The site on the Mu-like prophage protein gp46 from Gammaproteobacteria poses a mixed chemical problem: aromatic rings, prolines and aliphatic side chains lie among charged residues, mostly on loops. The binder that must accommodate both kinds of surface is an antibody Fv.

Target sequence: MSDIAIRPDGTGFDFGLLEGDLEMDATLETAIWISLFTDRRLPDDQALPPGVDDRRGCWMDAYPEVPGDAMGSLLWLLAYEKWSEPARQKAEAWAREALQWLLDDGVAEAVDVVATLPRPLMLGLAVAITDPAGRVSACQTTAPWPAA

Starting design: VH: EVQLQESGPSLVKPSQTLSLTCSVTGDSINNDLRSWIRKFPGNKLEYMGYIYGGWPGIYHPSLKSRISITRDTSKNQYYLQLNSVTTEDTATYYCASFYPDVWGAGTTVTVSS VL: DIVLTQSPATLSVTPGDSVSLSCRASQSVDNYLHWYQQKSHESPRLLIKYATELMSGIPSRFSGSGSGTDFTLSINSVETEDFGMYFCQQLDMLPVTFGGGTKLEIK

Structure prediction before any mutation:
Amino acid sequence: MSDIAIRPDGTGFDFGLLEGDLEMDATLETAIWISLFTDRRLPDDQALPPGVDDRRGCWMDAYPEVPGDAMGSLLWLLAYEKWSEPARQKAEAWAREALQWLLDDGVAEAVDVVATLPRPLMLGLAVAITDPAGRVSACQTTAPWPAA
Amino acid sequence: EVQLQESGPSLVKPSQTLSLTCSVTGDSINNDLRSWIRKFPGNKLEYMGYIYGGWPGIYHPSLKSRISITRDTSKNQYYLQLNSVTTEDTATYYCASFYPDVWGAGTTVTVSS
Amino acid sequence: DIVLTQSPATLSVTPGDSVSLSCRASQSVDNYLHWYQQKSHESPRLLIKYATELMSGIPSRFSGSGSGTDFTLSINSVETEDFGMYFCQQLDMLPVTFGGGTKLEIK
Repeated sequence: MSDIAIRPDGTGFDFGLLEGDLEMDATLETAIWISLFTDRRLPDDQALPPGVDDRRGCWMDAYPEVPGDAMGSLLWLLAYEKWSEPARQKAEAWAREALQWLLDDGVAEAVDVVATLPRPLMLGLAVAITDPAGRVSACQTTAPWPAA
Repeated sequence: EVQLQESGPSLVKPSQTLSLTCSVTGDSINNDLRSWIRKFPGNKLEYMGYIYGGWPGIYHPSLKSRISITRDTSKNQYYLQLNSVTTEDTATYYCASFYPDVWGAGTTVTVSS
Repeated sequence: DIVLTQSPATLSVTPGDSVSLSCRASQSVDNYLHWYQQKSHESPRLLIKYATELMSGIPSRFSGSGSGTDFTLSINSVETEDFGMYFCQQLDMLPVTFGGGTKLEIK
């Protein structure tokens, strides 16, 4: 696993410079991956990609555990994007959105997300959490690009 | 160096399931995209799909209702299962890695009564 | 699906000739286009990745050019071991697709 670090100049979290043991609690790491890789329903006020008629979502969307919140992420929309820098930026934004609950619930004081394009047909995602005590922990994965 | 070797039947009857194995040496199967590609009579190539580690398979849309690509990490093997075959599935089947830049030798499968 | 159209379908040449093989994509694939060679009774071999990057061990008489929708594989001074099929492949969008191939044969 690549180490994750905060850049010395304060411009953002630099996942490529991290060293050592930023091991994340297994329960928290599992919650993060579920948040990122469960399909979130695309809100009715947002347009579907051309030729798509399914807004998706999961069975948990019918039983919200937190009022007003949808489970999962919009990362499934990458299936309708080219493997490209603009799509990487969308992936990063969708991943951040999917993890907003960490901030809202007070689990984290900061959440840093980086999306990467390690090679064709793949998406890299790295997440760093700063807890209320200031401790940083991190996790990362390389996933296949979503398919339609 | 990574090597791939296909194995399985050379003859399958229509409506049956085609099952092929790819044995990988020189690398863990979880370290790369592992794909199946076939070449029809007439030299047309089709990228059937791939897997990466424990993630769900990614399949060609025309095949998604009847294809499955799975793995067994302990054997360092991955598998093609193609259900309900017809004579149009007669082809040479290749297992392959990344792009692909490594190909197996290929195995010819004929679907006929 | 992105369709790759290769032309000509067959190219007959004498060893020593220089040739160009064309691959045209139905929409831009940027530089995510690979070239493969397949000789009789062999598996395909990757010659060029990302339109222009010659793979290790491939003779320098092979080169690739182009981006977007129009791509060319060039062979400077064809040798007898170069005869066979040539395929282009795009990896810009799923599903991954191949061209129909160009057969390079001895005149």

All structures and binding effects here are computed, and none has been tested by experiment. H: and L: mark the binder's heavy and light chains, and unprefixed residues belong to the target. Numbering is sequential along each chain.

## Step 1

H:Y50→E replaces a CDR-H2 ring resting against L121, and H:Y99→H changes a CDR-H3 residue that grazes P120. The pair is predicted to be very harmful relative to the start. No reliable pose emerges, but a charge beside nonpolar L121 is a plausible cause.

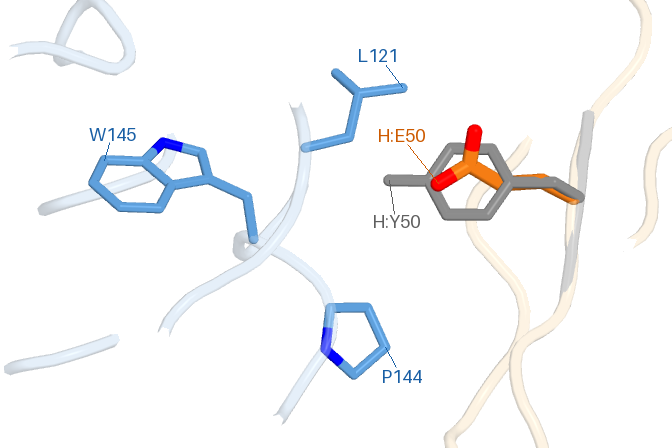
H:Y50→E is overlaid on the earlier pose near L121, P144 and W145, with the old side chain gray, the new one orange and target residues blue. Dashes in these pictures mark polar contacts in a single prediction; the description keeps to bonds found in a majority of the models.

## Step 2

L:S28→G alters a CDR-L1 residue whose backbone hydrogen-bonds to K82, while L:Y50→F alters the CDR-L2 ring against P120. They are predicted to be harmless but bring no gain, so neither is kept. Both contacts survive and L:L91 meets P120, suggesting that the two hydroxyls are dispensable.

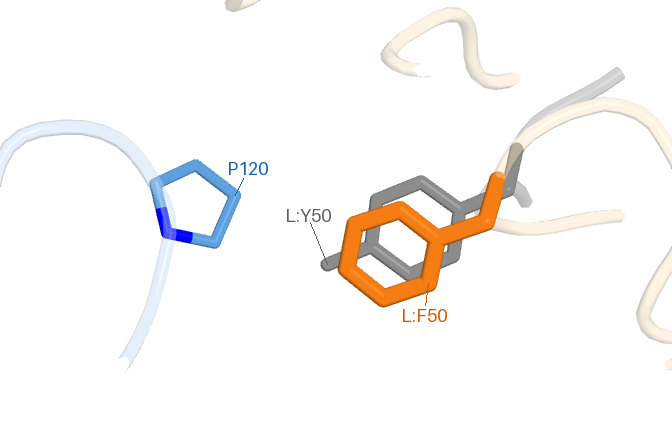
L:Y50→F is shown beside P120.

## Step 3

H:D32→Y removes the CDR-H1 salt bridge to R119, and H:Y99→M replaces the ring brushing P120. The effect is predicted to be harmful. With no dependable pose, the loss of the charge cannot be separated from the loss of the ring.

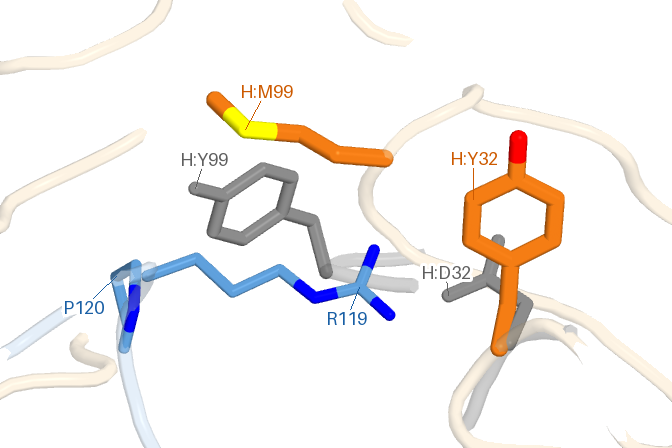
H:Y99→M and H:D32→Y are overlaid on the earlier pose near R119 and P120.

## Step 4

H:Y50→D changes only the tyrosine lying against L121. It is predicted to be very harmful, leaving the start as the running best. The pose is uncertain, but a carboxylate probably pays heavily for shedding water in this nonpolar setting.

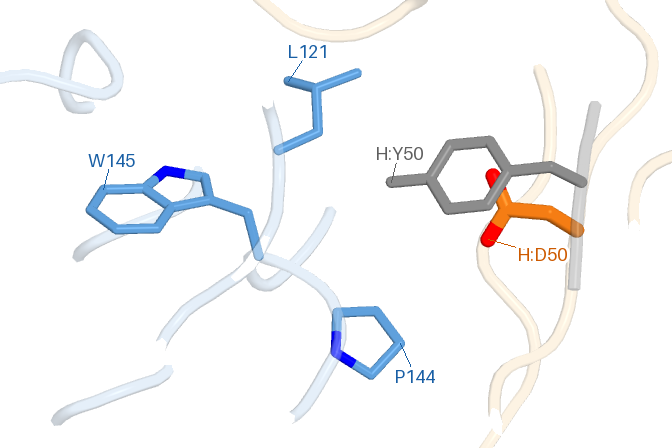
H:Y50→D is shown with L121, P144 and W145.

## Step 5

In CDR-H2, H:G53→L changes a residue with no stable contact, and H:W55→F shrinks a ring that covers F37, A143 and P144 and hydrogen-bonds to the T142 backbone. In CDR-L3, L:D92→S removes a salt bridge to K82. The combination is predicted to be helpful and becomes the running best.

H:F55 keeps the packing without the hydrogen bond, and L:S92 forms a backbone-to-backbone hydrogen bond with W83. L:L91 reaches P120, while H:L33 and H:Y50 lose their packing against L121. The new backbone pairing may contribute, though no substitution can be credited alone.

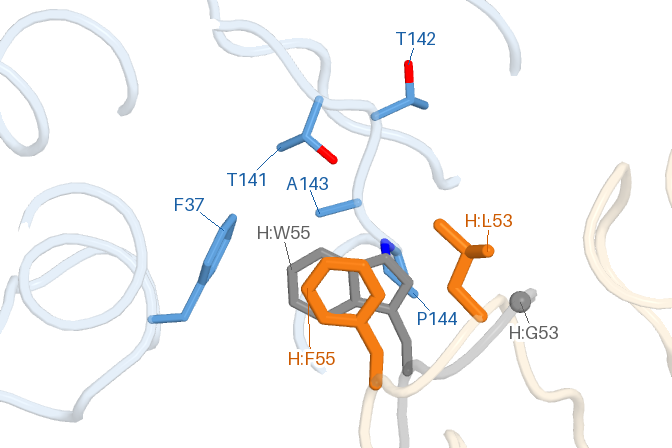
H:W55→F and H:G53→L are shown with F37 and T141 through P144.

## Step 6

H:F55→Q replaces the ring on F37, A143 and P144, and L:S92→E changes the residue paired with the W83 backbone. Together they are predicted to be severely harmful. No trustworthy pose results; a flexible amide may cover the hydrophobic patch poorly, and the added charge may also cost something.

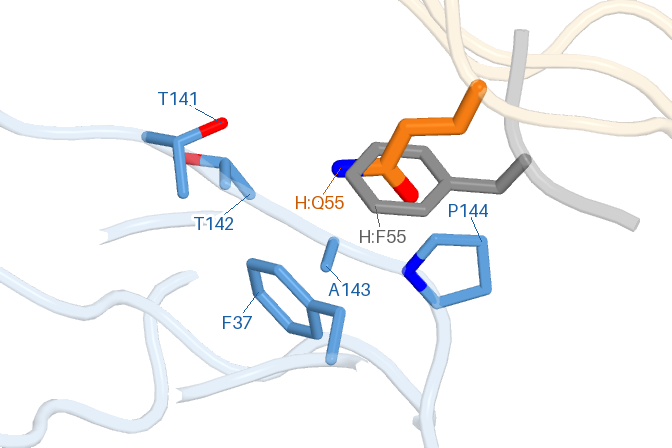
H:F55→Q is shown with F37 and T141 through P144.

## Step 7

H:Y99→L changes a tyrosine that now leans on R119, L:Y32→A strips the CDR-L1 ring from W83, and L:L94→K replaces the CDR-L3 leucine against L121 and A147. This set is predicted to be very harmful. Its pose is unresolved, but lost aromatic surface and a charge among nonpolar groups are both likely liabilities.

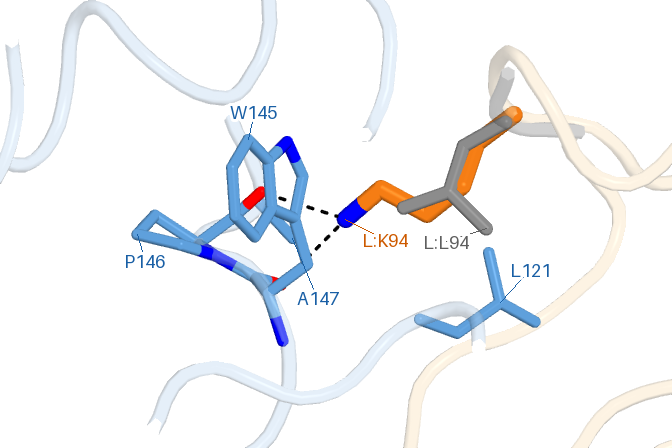
L:L94→K is shown with L121, W145, P146 and A147.

## Step 8

L:S28→K lengthens the residue whose backbone bonds to K82. Predicted to be harmless, it offers no advantage and is not carried forward. The bond persists, presumably because it does not use the side chain.

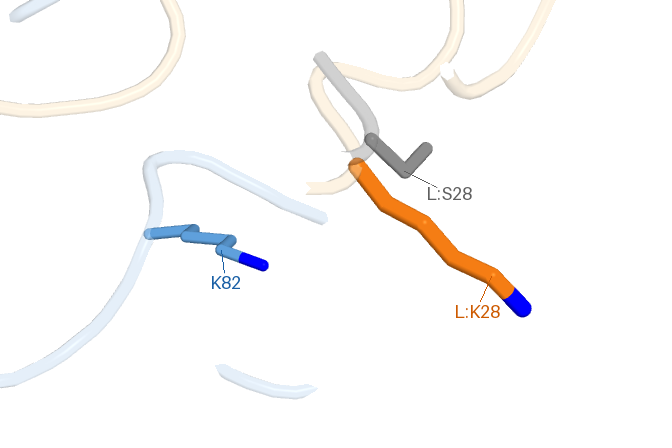
L:S28→K is shown beside K82.

## Step 9

H:I58→L reshapes a CDR-H2 contact with A147, H:Y99→K replaces the ring on R119, and L:L94→F enlarges the residue touching L121 and A147. The trio is predicted to be strongly harmful. No reliable pose is found, so repulsion from R119 and crowding near L121 remain conjectures.

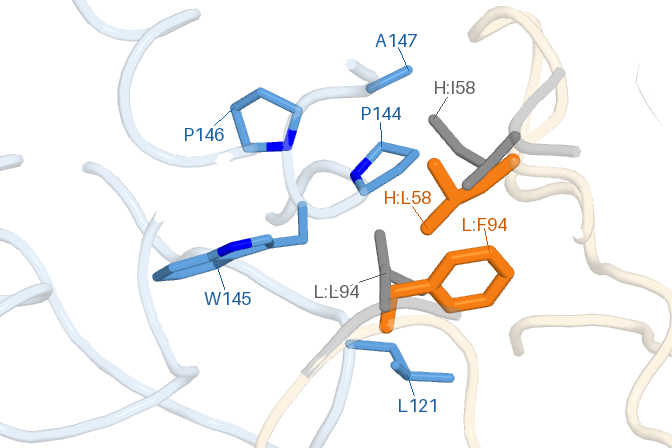
H:I58→L and L:L94→F are shown with L121 and P144 through A147.

## Step 10

L:S92→Q extends the serine paired with the W83 backbone. This single substitution is predicted to be helpful and joins the running best. Glutamine keeps that pairing, adds a side-chain hydrogen bond to the W83 backbone, and lies against K82 and W83. Elsewhere, H:I58 gains P144 and L:L91 leaves P120. A long, neutral side chain probably suits this loop because it can pack and hydrogen-bond at once.

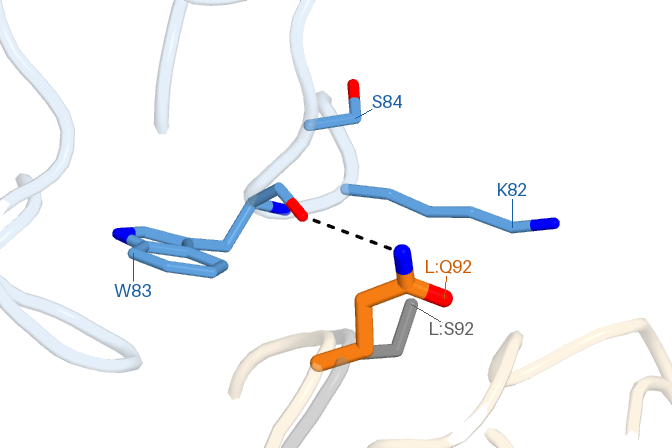
L:S92→Q is shown with K82, W83 and S84.

## Step 11

H:F55→W restores tryptophan over F37, A143 and P144, while H:P100→K changes a CDR-H3 residue with no consistent contact. The pair is predicted to be helpful, and both are carried forward.

H:W55 covers the same residues without regaining its T142 bond, and H:K100 still makes no lasting contact. H:Y99 now hydrogen-bonds to the P120 backbone, L:L91 returns to P120, and L:M93 reaches E81. H:D32 loses its salt bridge to R119, and H:L33 leaves M122. Removing proline may let CDR-H3 settle differently, but the larger ring could equally matter.

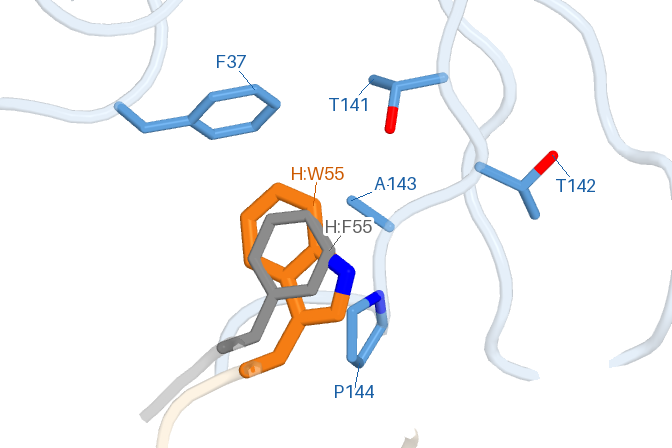
H:F55→W is shown with F37 and T141 through P144.

## Step 12

L:Q92→D, L:M93→Q and L:L94→Y rewrite part of CDR-L3. The old glutamine engages K82 and W83, the methionine spans Y80 through K82, and the leucine touches L121, W145 and A147. The change is predicted to be very harmful.

L:D92 and L:D30 both form salt bridges with K82, but L:D92 loses W83, L:Q93 only skims K82, and L:Y94 retains just A147. The ion pairs apparently cannot repay the lost packing and hydrogen bonds.

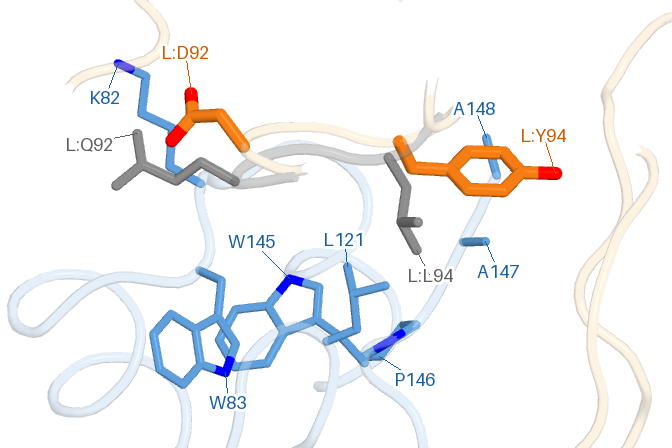
L:Q92→D and L:L94→Y are shown with K82, W83, L121 and W145 through A148.

## Step 13

H:Y50→L replaces a ring that by now only brushes L121. It is predicted to be harmless, and the running best is unchanged. Leucine makes no stable contact, which suggests that aspartate's earlier penalty reflects charge more than ring loss, although the surrounding design differs.

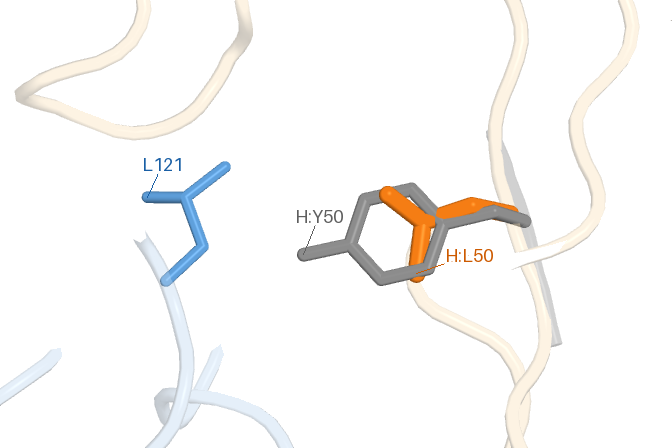
H:Y50→L is shown beside L121.

## Step 14

H:Y99→S removes the ring that rests on R119 and bonds to the P120 backbone, and L:S28→F enlarges the residue bonded to K82. These substitutions are predicted to be very harmful. H:S99 hardly reaches R119, and L:F28 only grazes K82. L:Q27 loses K82 and L:M93 loses Y80 and E81. New packing by H:F98 on P120, L:V96 on L121 and H:L33 on M122 seems insufficient to compensate, and either substitution could be responsible.

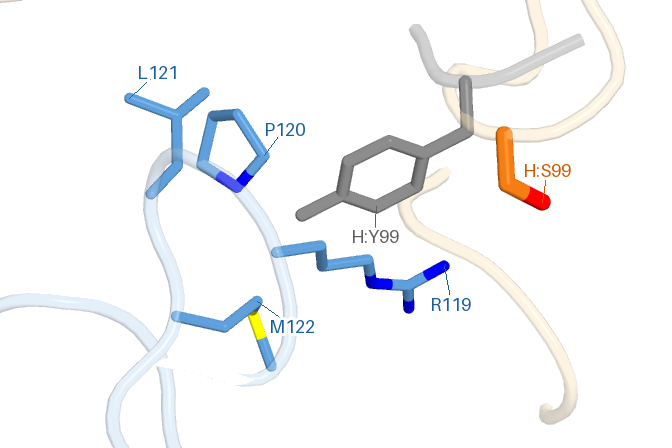
H:Y99→S is shown with R119 through M122.

## The resulting design

The best design overall comes from step 11 and is predicted to bind far better than the start. Its net substitutions are H:G53→L, H:P100→K and L:D92→Q.

Final design: VH: EVQLQESGPSLVKPSQTLSLTCSVTGDSINNDLRSWIRKFPGNKLEYMGYIYLGWPGIYHPSLKSRISITRDTSKNQYYLQLNSVTTEDTATYYCASFYKDVWGAGTTVTVSS VL: DIVLTQSPATLSVTPGDSVSLSCRASQSVDNYLHWYQQKSHESPRLLIKYATELMSGIPSRFSGSGSGTDFTLSINSVETEDFGMYFCQQLQMLPVTFGGGTKLEIK

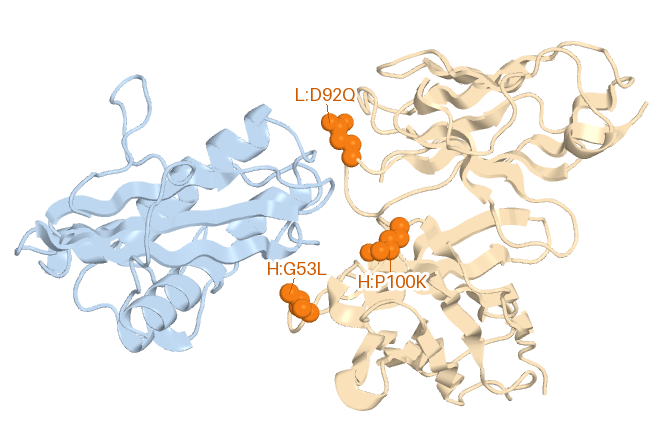
The whole final complex is shown with the target pale blue, the binder pale orange and side chains that differ from the start as orange spheres.

## What the target wants

The predictions favor nonpolar packing supported by hydrogen bonds to the target's backbone. The clearest preference is glutamine at L:92, against K82 and W83. They also favor an aromatic ring at H:55 over F37, A143 and P144, tyrosine at H:99 against R119 and P120, and leucine at L:94 against L121, W145 and A147, with L:M93 and L:Y32 covering Y80 through W83. These latter preferences rest on combined substitutions and are less certain.

Glycine or lysine at L:28, phenylalanine at L:50 and leucine at H:50 appear tolerated. The predictions argue against an acid at H:50 and, more tentatively, against a polar replacement for the H:55 ring, losing H:Y99, adding charge or bulk at L:94, or trading CDR-L3 packing for salt bridges to K82.